Designing a minibinder against a Verrucomicrobiales DUF4440 protein

This site on a DUF4440 domain-containing protein from Verrucomicrobiales poses a mixed chemical problem. Its helices, strands and loops place aromatic and aliphatic groups close to charges of both signs, so a binder has to cover nonpolar surface without stranding polar groups away from water.

Target sequence: MRHKTRSAKLKARHVIQGLLCAFTLIIASCTQAAHQEQAGVEAFLNRYFSTWSAKDMDGYGSCFHPTARVTFVESGGSASSQGLTDFLHGQKIGHERSPEPMTEVPTGMKISGDGRVAQAEVRWKLTKGRSTVTGTDFFTLIKTSEGWKIGALIFYND

Starting minibinder, 89 residues: MSLEDAERLVDRILDQYEEAIAAAGGDPARREEIFNRFKDLLIRLGREAAEEGGEDNEPIRLFSKALAYLFFAKQHGLVFLDDPAEAAQ

Here is the predicted structure of the unmutated complex.
């Protein structure tokens, strides 16, 4: 009679099943937290684009960390870098000189991060009247007490 | 140079830049040449203003802002003025 062996085997199965259930719940909880953090970054990036398109330069500027740098990359690999103040002046003057409204919308986002820092690759489309320009933004974002802020932006147009 | 003169000069320079970029069409090498020429012009004007009135004067600030606009226009691929000379391409 293997009653003792059968009883130990049954207890071992319950312990293994319990461990598998706990592992599954832990994985599900980690997945939900990652989705929530990704959604927070998406909301921030949508605000970044909407403030620019609305000509809200104060709102647009508030998306950046004060020490941010913005780098534009040429097709040949040369690049130009601006501090935040000079970059924002250019954006403001660009809206002021444009005879037509300009809108820039995201067309795709790839986001990663750990809740302290995030990186985002964002495709965009700029429309000015009948003209369009496309490009890609590469963000490094920093979580601050005031929310997400841009620490660095590297970008190019097509 | 007076502030009024610098304002008018900046407006002319920016209009000429936009016209030259539009005339270059889609040629990246030609657009880069035009960008560098106007960038160098604005830097030179800033130096001349500094030599005339010291380094902390309003014409210098205007040329610096104009330079920021050149970077903006390049960064956003602006190739046309308000008049769609697209038909000329």
């Amino acid at each position: 009679m293997r009653h003792k062996t059968r009883s130990a085997k049954l207890k071992a199965r319950h312990v293994i099943q319990g461990l598998l259930c706990a592992f599954t719940l832990i994985i599900a909880s980690c997945t939900q937290a990652a989705h929530q953090e990704q959604a927070g970054v998406e909301a921030f990036l949508n605000r970044y684009f909407s403030t620019w398109s609305a000509k809200d330069m104060d709102g647009y500027g508030s998306c950046f960390h004060p020490t941010a740098r913005v780098t534009f990359v040429e097709s040949g690999g040369s690049a130009s870098s601006q501090g935040l103040t000079d970059f924002l002046h250019g954006q403001k003057i660009g809206h002021e000189r444009s005879p037509e409204p300009m809108t820039e919308v995201p067309t795709g986002m790839k986001i990663s991060g750990d809740g302290r820092v995030a990186q985002a690759e964002v495709r965009w489309k700029l429309t000015k009247g009948r003209s369009t320009v496309t490009g890609t933004d590469f963000f490094t974002l920093i979580k601050t007490s005031e929310g997400w802020k841009i620490g660095a932006l590297i970008f190019y147009n097509d | 140079m007076s502030l009024e003169d610098a304002e008018r000069l900046v407006d002319r320079i920016l209009d000429q830049y936009e016209e030259a970029i539009a005339a270059a069409g889609g040629d990246p090498a030609r657009r880069e040449e035009i960008f560098n020429r106007f960038k160098d012009l604005l830097i030179r004007l800033g130096r001349e203003a500094a030599e005339e009135g010291g380094e902390d004067n309003e014409p210098i600030r205007l040329f610096s802002k104009a330079l920021a606009y050149l970077f903006f226009a390049k960064q956003h691929g602006l190739v046309f003025l308000d008049d769609p000379a697209e038909a000329a391409q």

All structures and effects described here were computed, not measured. Each variant was made from the incumbent, the best design at that point. Target residues are marked as such, and all others belong to the binder.

1. F72->K probably impaired binding. From helix 3, F72 had lain against target W52, G90, Q91, G94 and M102, and the lysine variant could not be placed reliably. Glycines leave a helix surface open to a flat ring, whereas lysine would presumably bring an unpaired charge there.

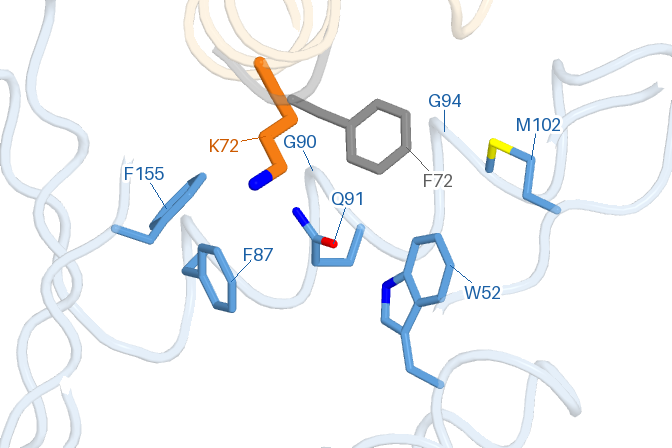
F72->K, with the old side chain in gray, the new one in orange, and target residues including W52, G90 and G94 in blue. Throughout, dashed lines are the polar contacts of just the one model drawn; the text counts only contacts that most of the models share.

2. For A73->V, predicted affinity was higher than the incumbent's, and the edit was kept. Neither residue at this helix 3 position made steady contact with the target, although D82 lost its like-charge approach to target E100. The larger side chain may have adjusted the binder's own packing.

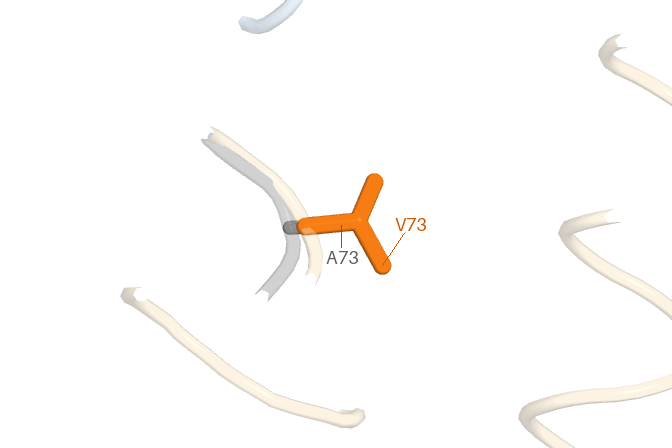
A73->V, with no target residue near enough to draw.

3. The L14->V/F80->Y variant's modelled affinity was far below the incumbent's. L14 in helix 1 had rested on target R97, while loop residue F80 had grazed target S98, M102 and K128. No dependable binding geometry emerged, and either the shorter aliphatic chain or the added hydroxyl could have been responsible.

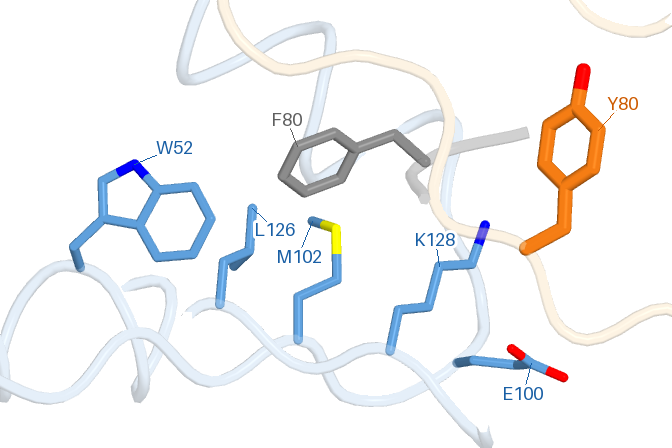
F80->Y, laid onto the earlier design's pose, near target W52, M102 and K128.

4. Y69->A was predicted to impair binding severely. The helix 3 tyrosine had covered target I93, G94 and R97, and without it the complex was poorly defined. A methyl group probably could not span that stretch of target helix.

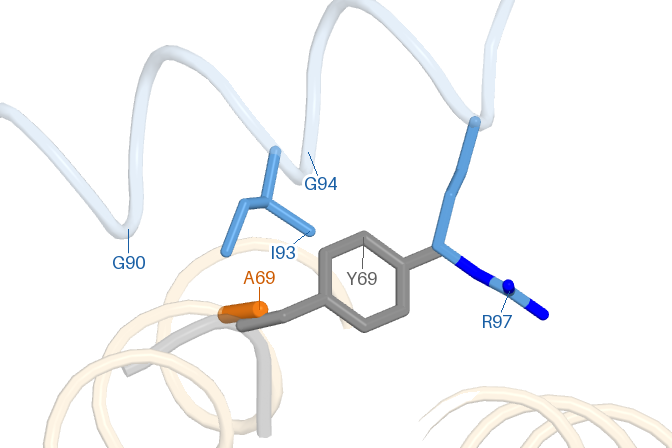
Y69->A beside target G90, I93, G94 and R97.

5. With F71->S, computed affinity fell below the incumbent's. The helix 3 ring had lain across target strand residues S80 and Q82, whereas serine only brushed the latter. F80 gained packing on target V133, and V79 lost it on target K128. Even polar strand residues apparently offered a useful surface for a ring.

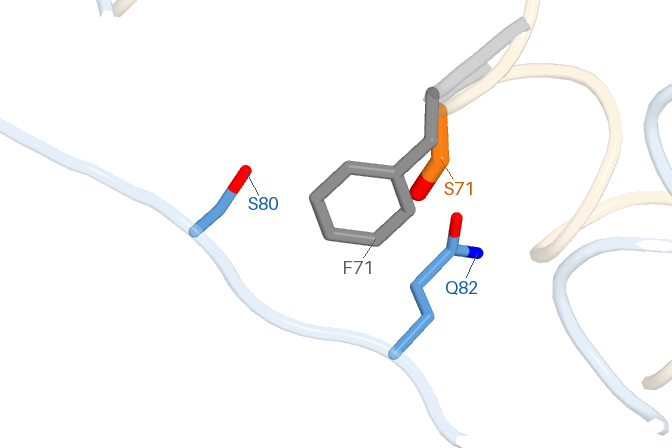
F71->S opposite target S80 and Q82.

6. The Y69->F/Q75->M variant was expected to bind less tightly than the incumbent. F69 retained the tyrosine's contacts. Also in helix 3, M75 kept the packing on target F72 and F155 and the backbone hydrogen bond to target N157, but lost glutamine's hydrogen bond to target Q82. That loss was a plausible cause, though the missing tyrosine hydroxyl could also have mattered.

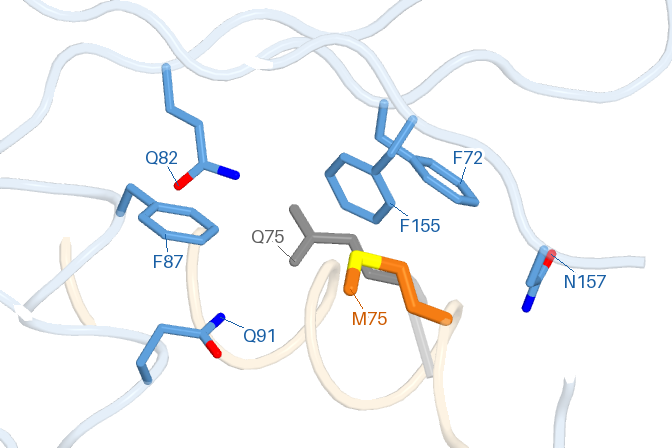
Q75->M among target F72, Q82, F155 and N157.

7. E18->M/D82->K greatly weakened predicted binding. E18 in helix 1 had formed a salt bridge with target R97, which methionine cannot do, while loop residue D82 had no steady partner. The variant had no trustworthy placement, and the lost bridge could not be separated from the charge reversal.

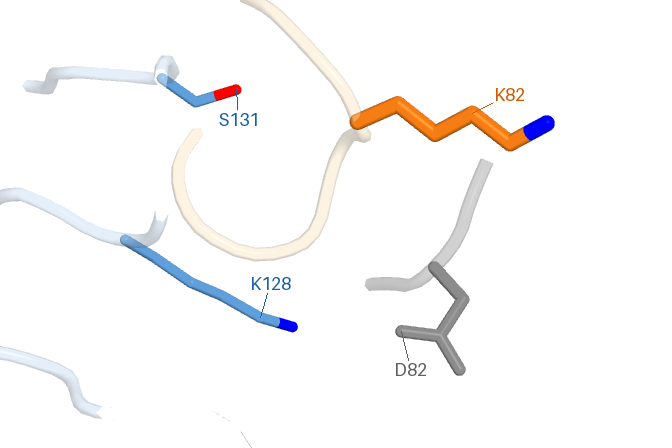
D82->K, laid onto the earlier design's pose, near target K128 and S131.

8. For D15->Y, modelled affinity was lower than the incumbent's. A salt bridge from helix 1 to target R97 became a glancing touch, although F80 gained contact with target S98. The arginine seemed better served here by a carboxylate than by a ring.

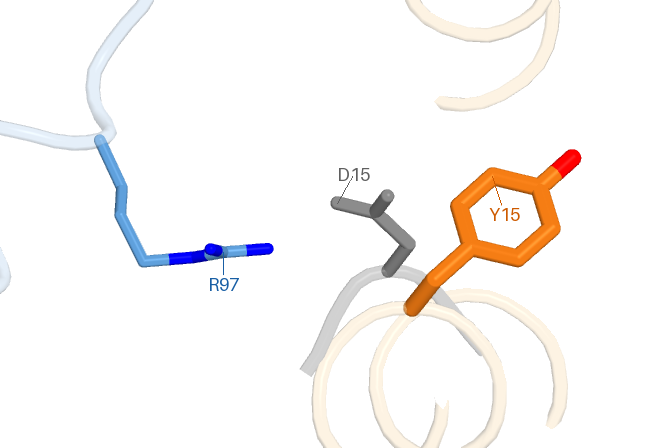
D15->Y next to target R97.

9. The Y69->W/D82->E variant's computed affinity was much lower than the incumbent's, and its position on the target was uncertain. Tryptophan may have been too bulky where tyrosine had fitted against target I93, G94 and R97. The loop edit preserved charge at a position with no steady contact, but was not tested alone.

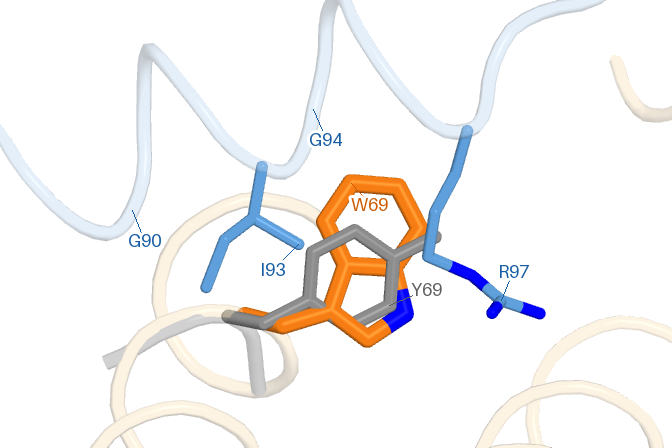
Y69->W beside target G90, I93, G94 and R97.

10. F71->W/F72->N was predicted to impair binding heavily. The phenylalanines had covered target S80 and Q82 and the patch around target G90, respectively, and no convincing complex remained. Losing the ring at 72 fitted the earlier lysine result, though extra bulk at 71 may have contributed.

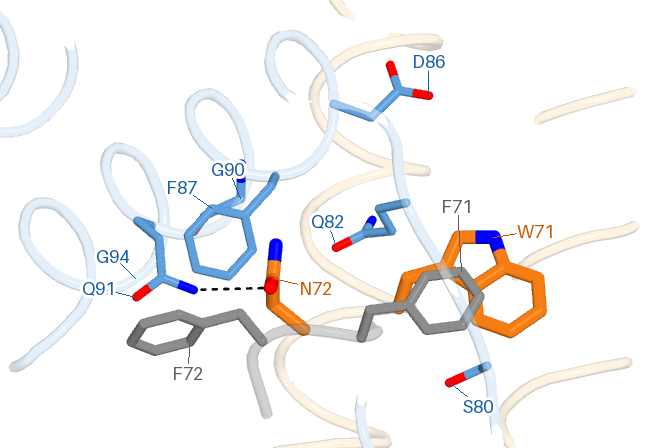
F71->W/F72->N with target residues including S80, Q82, G90 and G94.

11. With L81->V, predicted affinity rose far above the incumbent's, and the edit was carried forward. This loop leucine had no steady target contact, and valine merely grazed target S131. Elsewhere, K74 gained a backbone hydrogen bond to target N157 and H76 packed against target W52, while V79 lost its packing on target K128 and V133. The benefit was probably indirect, through a change in how the loop and helix 3 sat.

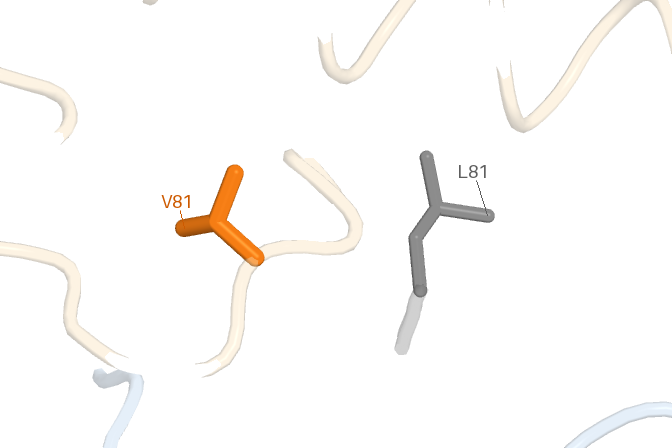
L81->V, with the old binder laid onto the new pose and no target residue near enough to draw.

12. The E18->D variant's modelled affinity was below the new incumbent's. Aspartate still paired with target R97, but D11 lost its bridge to that arginine, F71 its packing on target S80, and Q75 a hydrogen bond to target Q91. The shorter acid may have shifted the binder, at a cost that new contacts from L78, V79 and F80 did not repay.

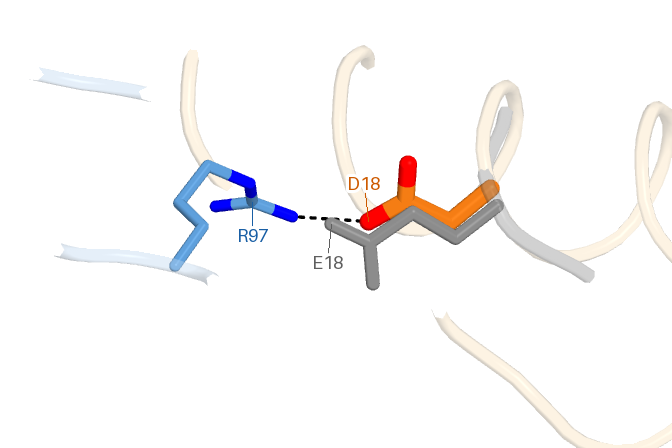
E18->D next to target R97.

13. D83->E weakened predicted binding. The loop aspartate had only skimmed target R130, and glutamate found no steady partner. K65 lost contact with target I93, while K74 lost its packing on target F72 and its backbone hydrogen bond to target N157. The local contacts did not explain these wider changes.

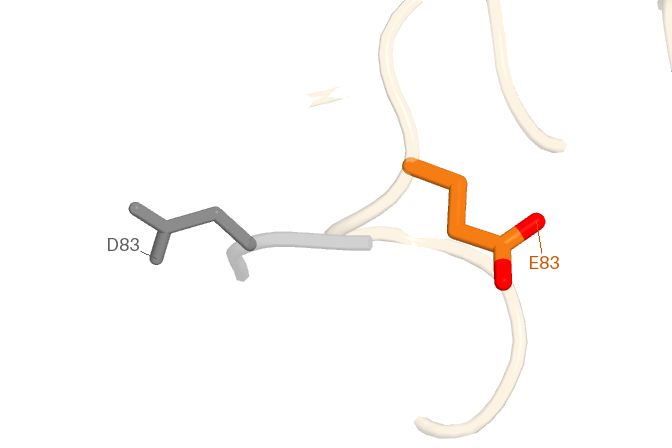
D83->E, with the old binder laid onto the new pose and no target residue within drawing range.

14. For E32->Q/K65->H, computed affinity was far lower than the incumbent's. E32 in helix 2 had sat near the like charge of target E74, and K65 in helix 3 had lain along target H89 and I93. The variant could not be positioned with confidence. Since neutralizing E32 should ease repulsion, losing lysine's long, flexible chain was the likelier problem, but neither edit was isolated.

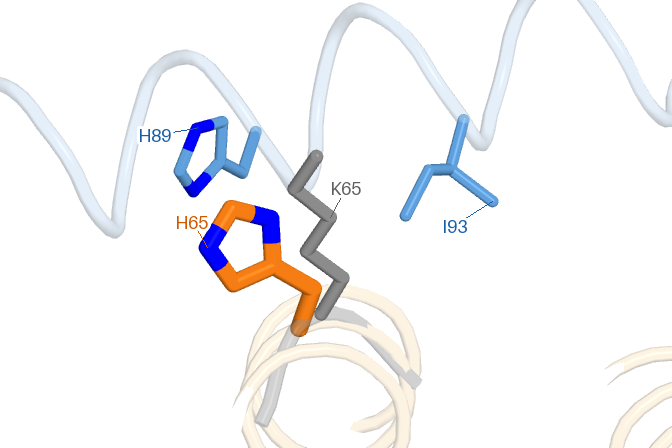
K65->H, laid onto the earlier design's pose, beside target H89 and I93.

15. The K74->Q variant was expected to bind much more weakly than the incumbent. From helix 3, lysine had formed a salt bridge with target E74, packed against target F72 and made a backbone hydrogen bond to target N157. Glutamine hardly reached any of them, suggesting that charge and length both mattered.

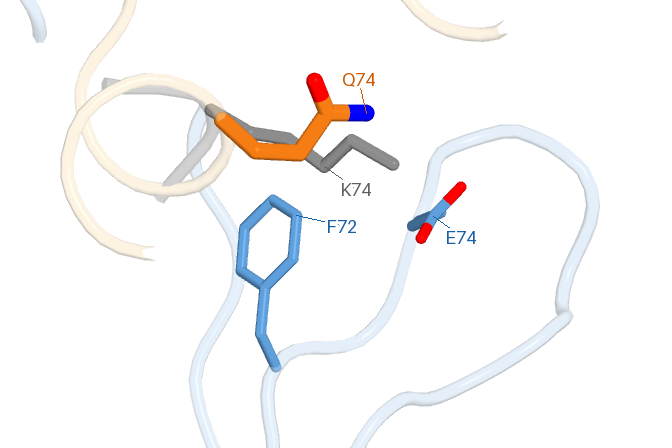
K74->Q facing target F72 and E74.

16. E18->D/H76->T improved predicted binding, and both edits were kept. D18 retained the bridge to target R97. At the end of helix 3, threonine stayed against target L126 but gave up histidine's packing on target W52 and hydrogen bond to target Q91. L78 gained packing on target L126 and K128, and L14 a backbone hydrogen bond to target R97, while D11, K65 and K74 lost contacts. Because E18->D alone had fared worse on the same incumbent, H76->T appeared to make the difference, perhaps by letting the loop settle closer. Whether it would help without D18 was untested.

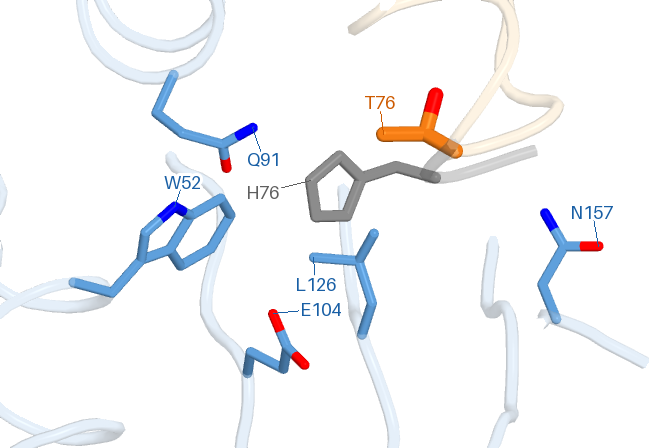
H76->T among target residues including W52, Q91 and L126.

17. With L78->K, modelled affinity dropped far below the incumbent's. The loop leucine had nestled against target L126, K128 and V133, whereas lysine held no steady contact, and V79 moved onto the latter two. A positive charge probably suited neither the nonpolar patch nor the neighboring target lysine.

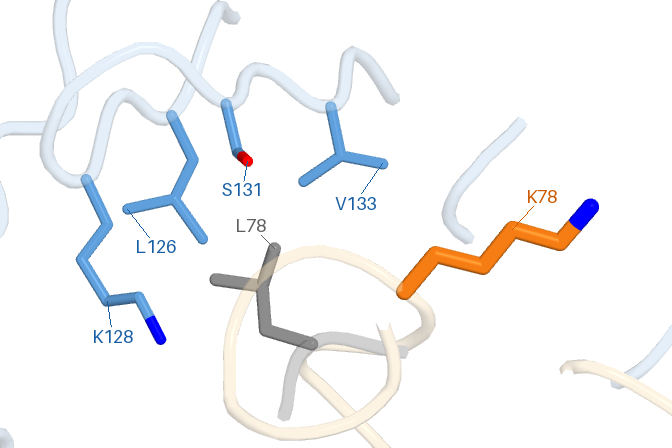
L78->K near target L126, K128, S131 and V133.

18. The Y69->F/F71->N variant's predicted affinity was much lower than the incumbent's. F69 again preserved the packing, but N71 only brushed target Q82 and no longer covered target S80. E86 in helix 4 also lost a hydrogen bond to the backbone of target R130, along with its like-charge approach to target E100. The result echoed F71->S, although a cost from Y69->F could not be excluded.

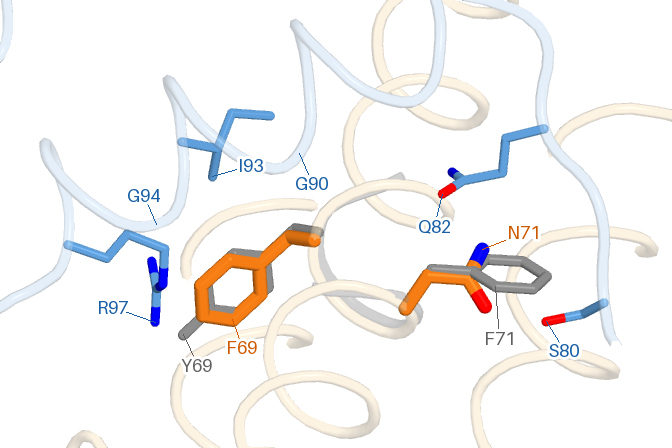
Y69->F/F71->N with target residues including S80, Q82, I93 and R97.

The best design overall was variant 16, carrying E18->D/A73->V/H76->T/L81->V. It was predicted to bind far better than the starting design, with a confidently modelled interface.

Final sequence: MSLEDAERLVDRILDQYDEAIAAAGGDPARREEIFNRFKDLLIRLGREAAEEGGEDNEPIRLFSKALAYLFFVKQTGLVFVDDPAEAAQ

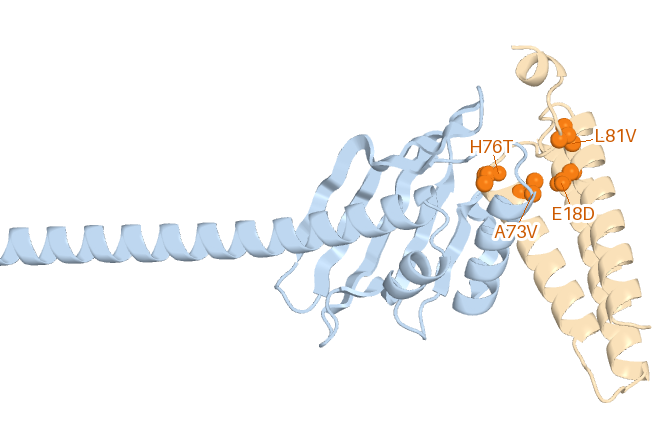
The whole final complex, with the target in pale blue, the binder in pale orange and the side chains that differ from the start as orange spheres.

Overall, the predictions favored an aromatic face on helix 3: Y69 over target I93, G94 and R97, F71 across target S80 and Q82, and F72 against target W52, G90 and G94. Around it they favored acids at 15 and 18 for target R97, lysine at 74 for target E74, and a nonpolar L78 for target L126, K128 and V133. Less directly, they supported keeping L14, K65 and a hydrogen-bonding Q75. Small beta-branched residues were preferred at 73 and 81, despite little or no target contact, and at 76 alongside D18. They argued against replacing the helix 3 rings with small or polar side chains, removing the charges at 15 or 74, lengthening D83, or putting a positive charge at 78.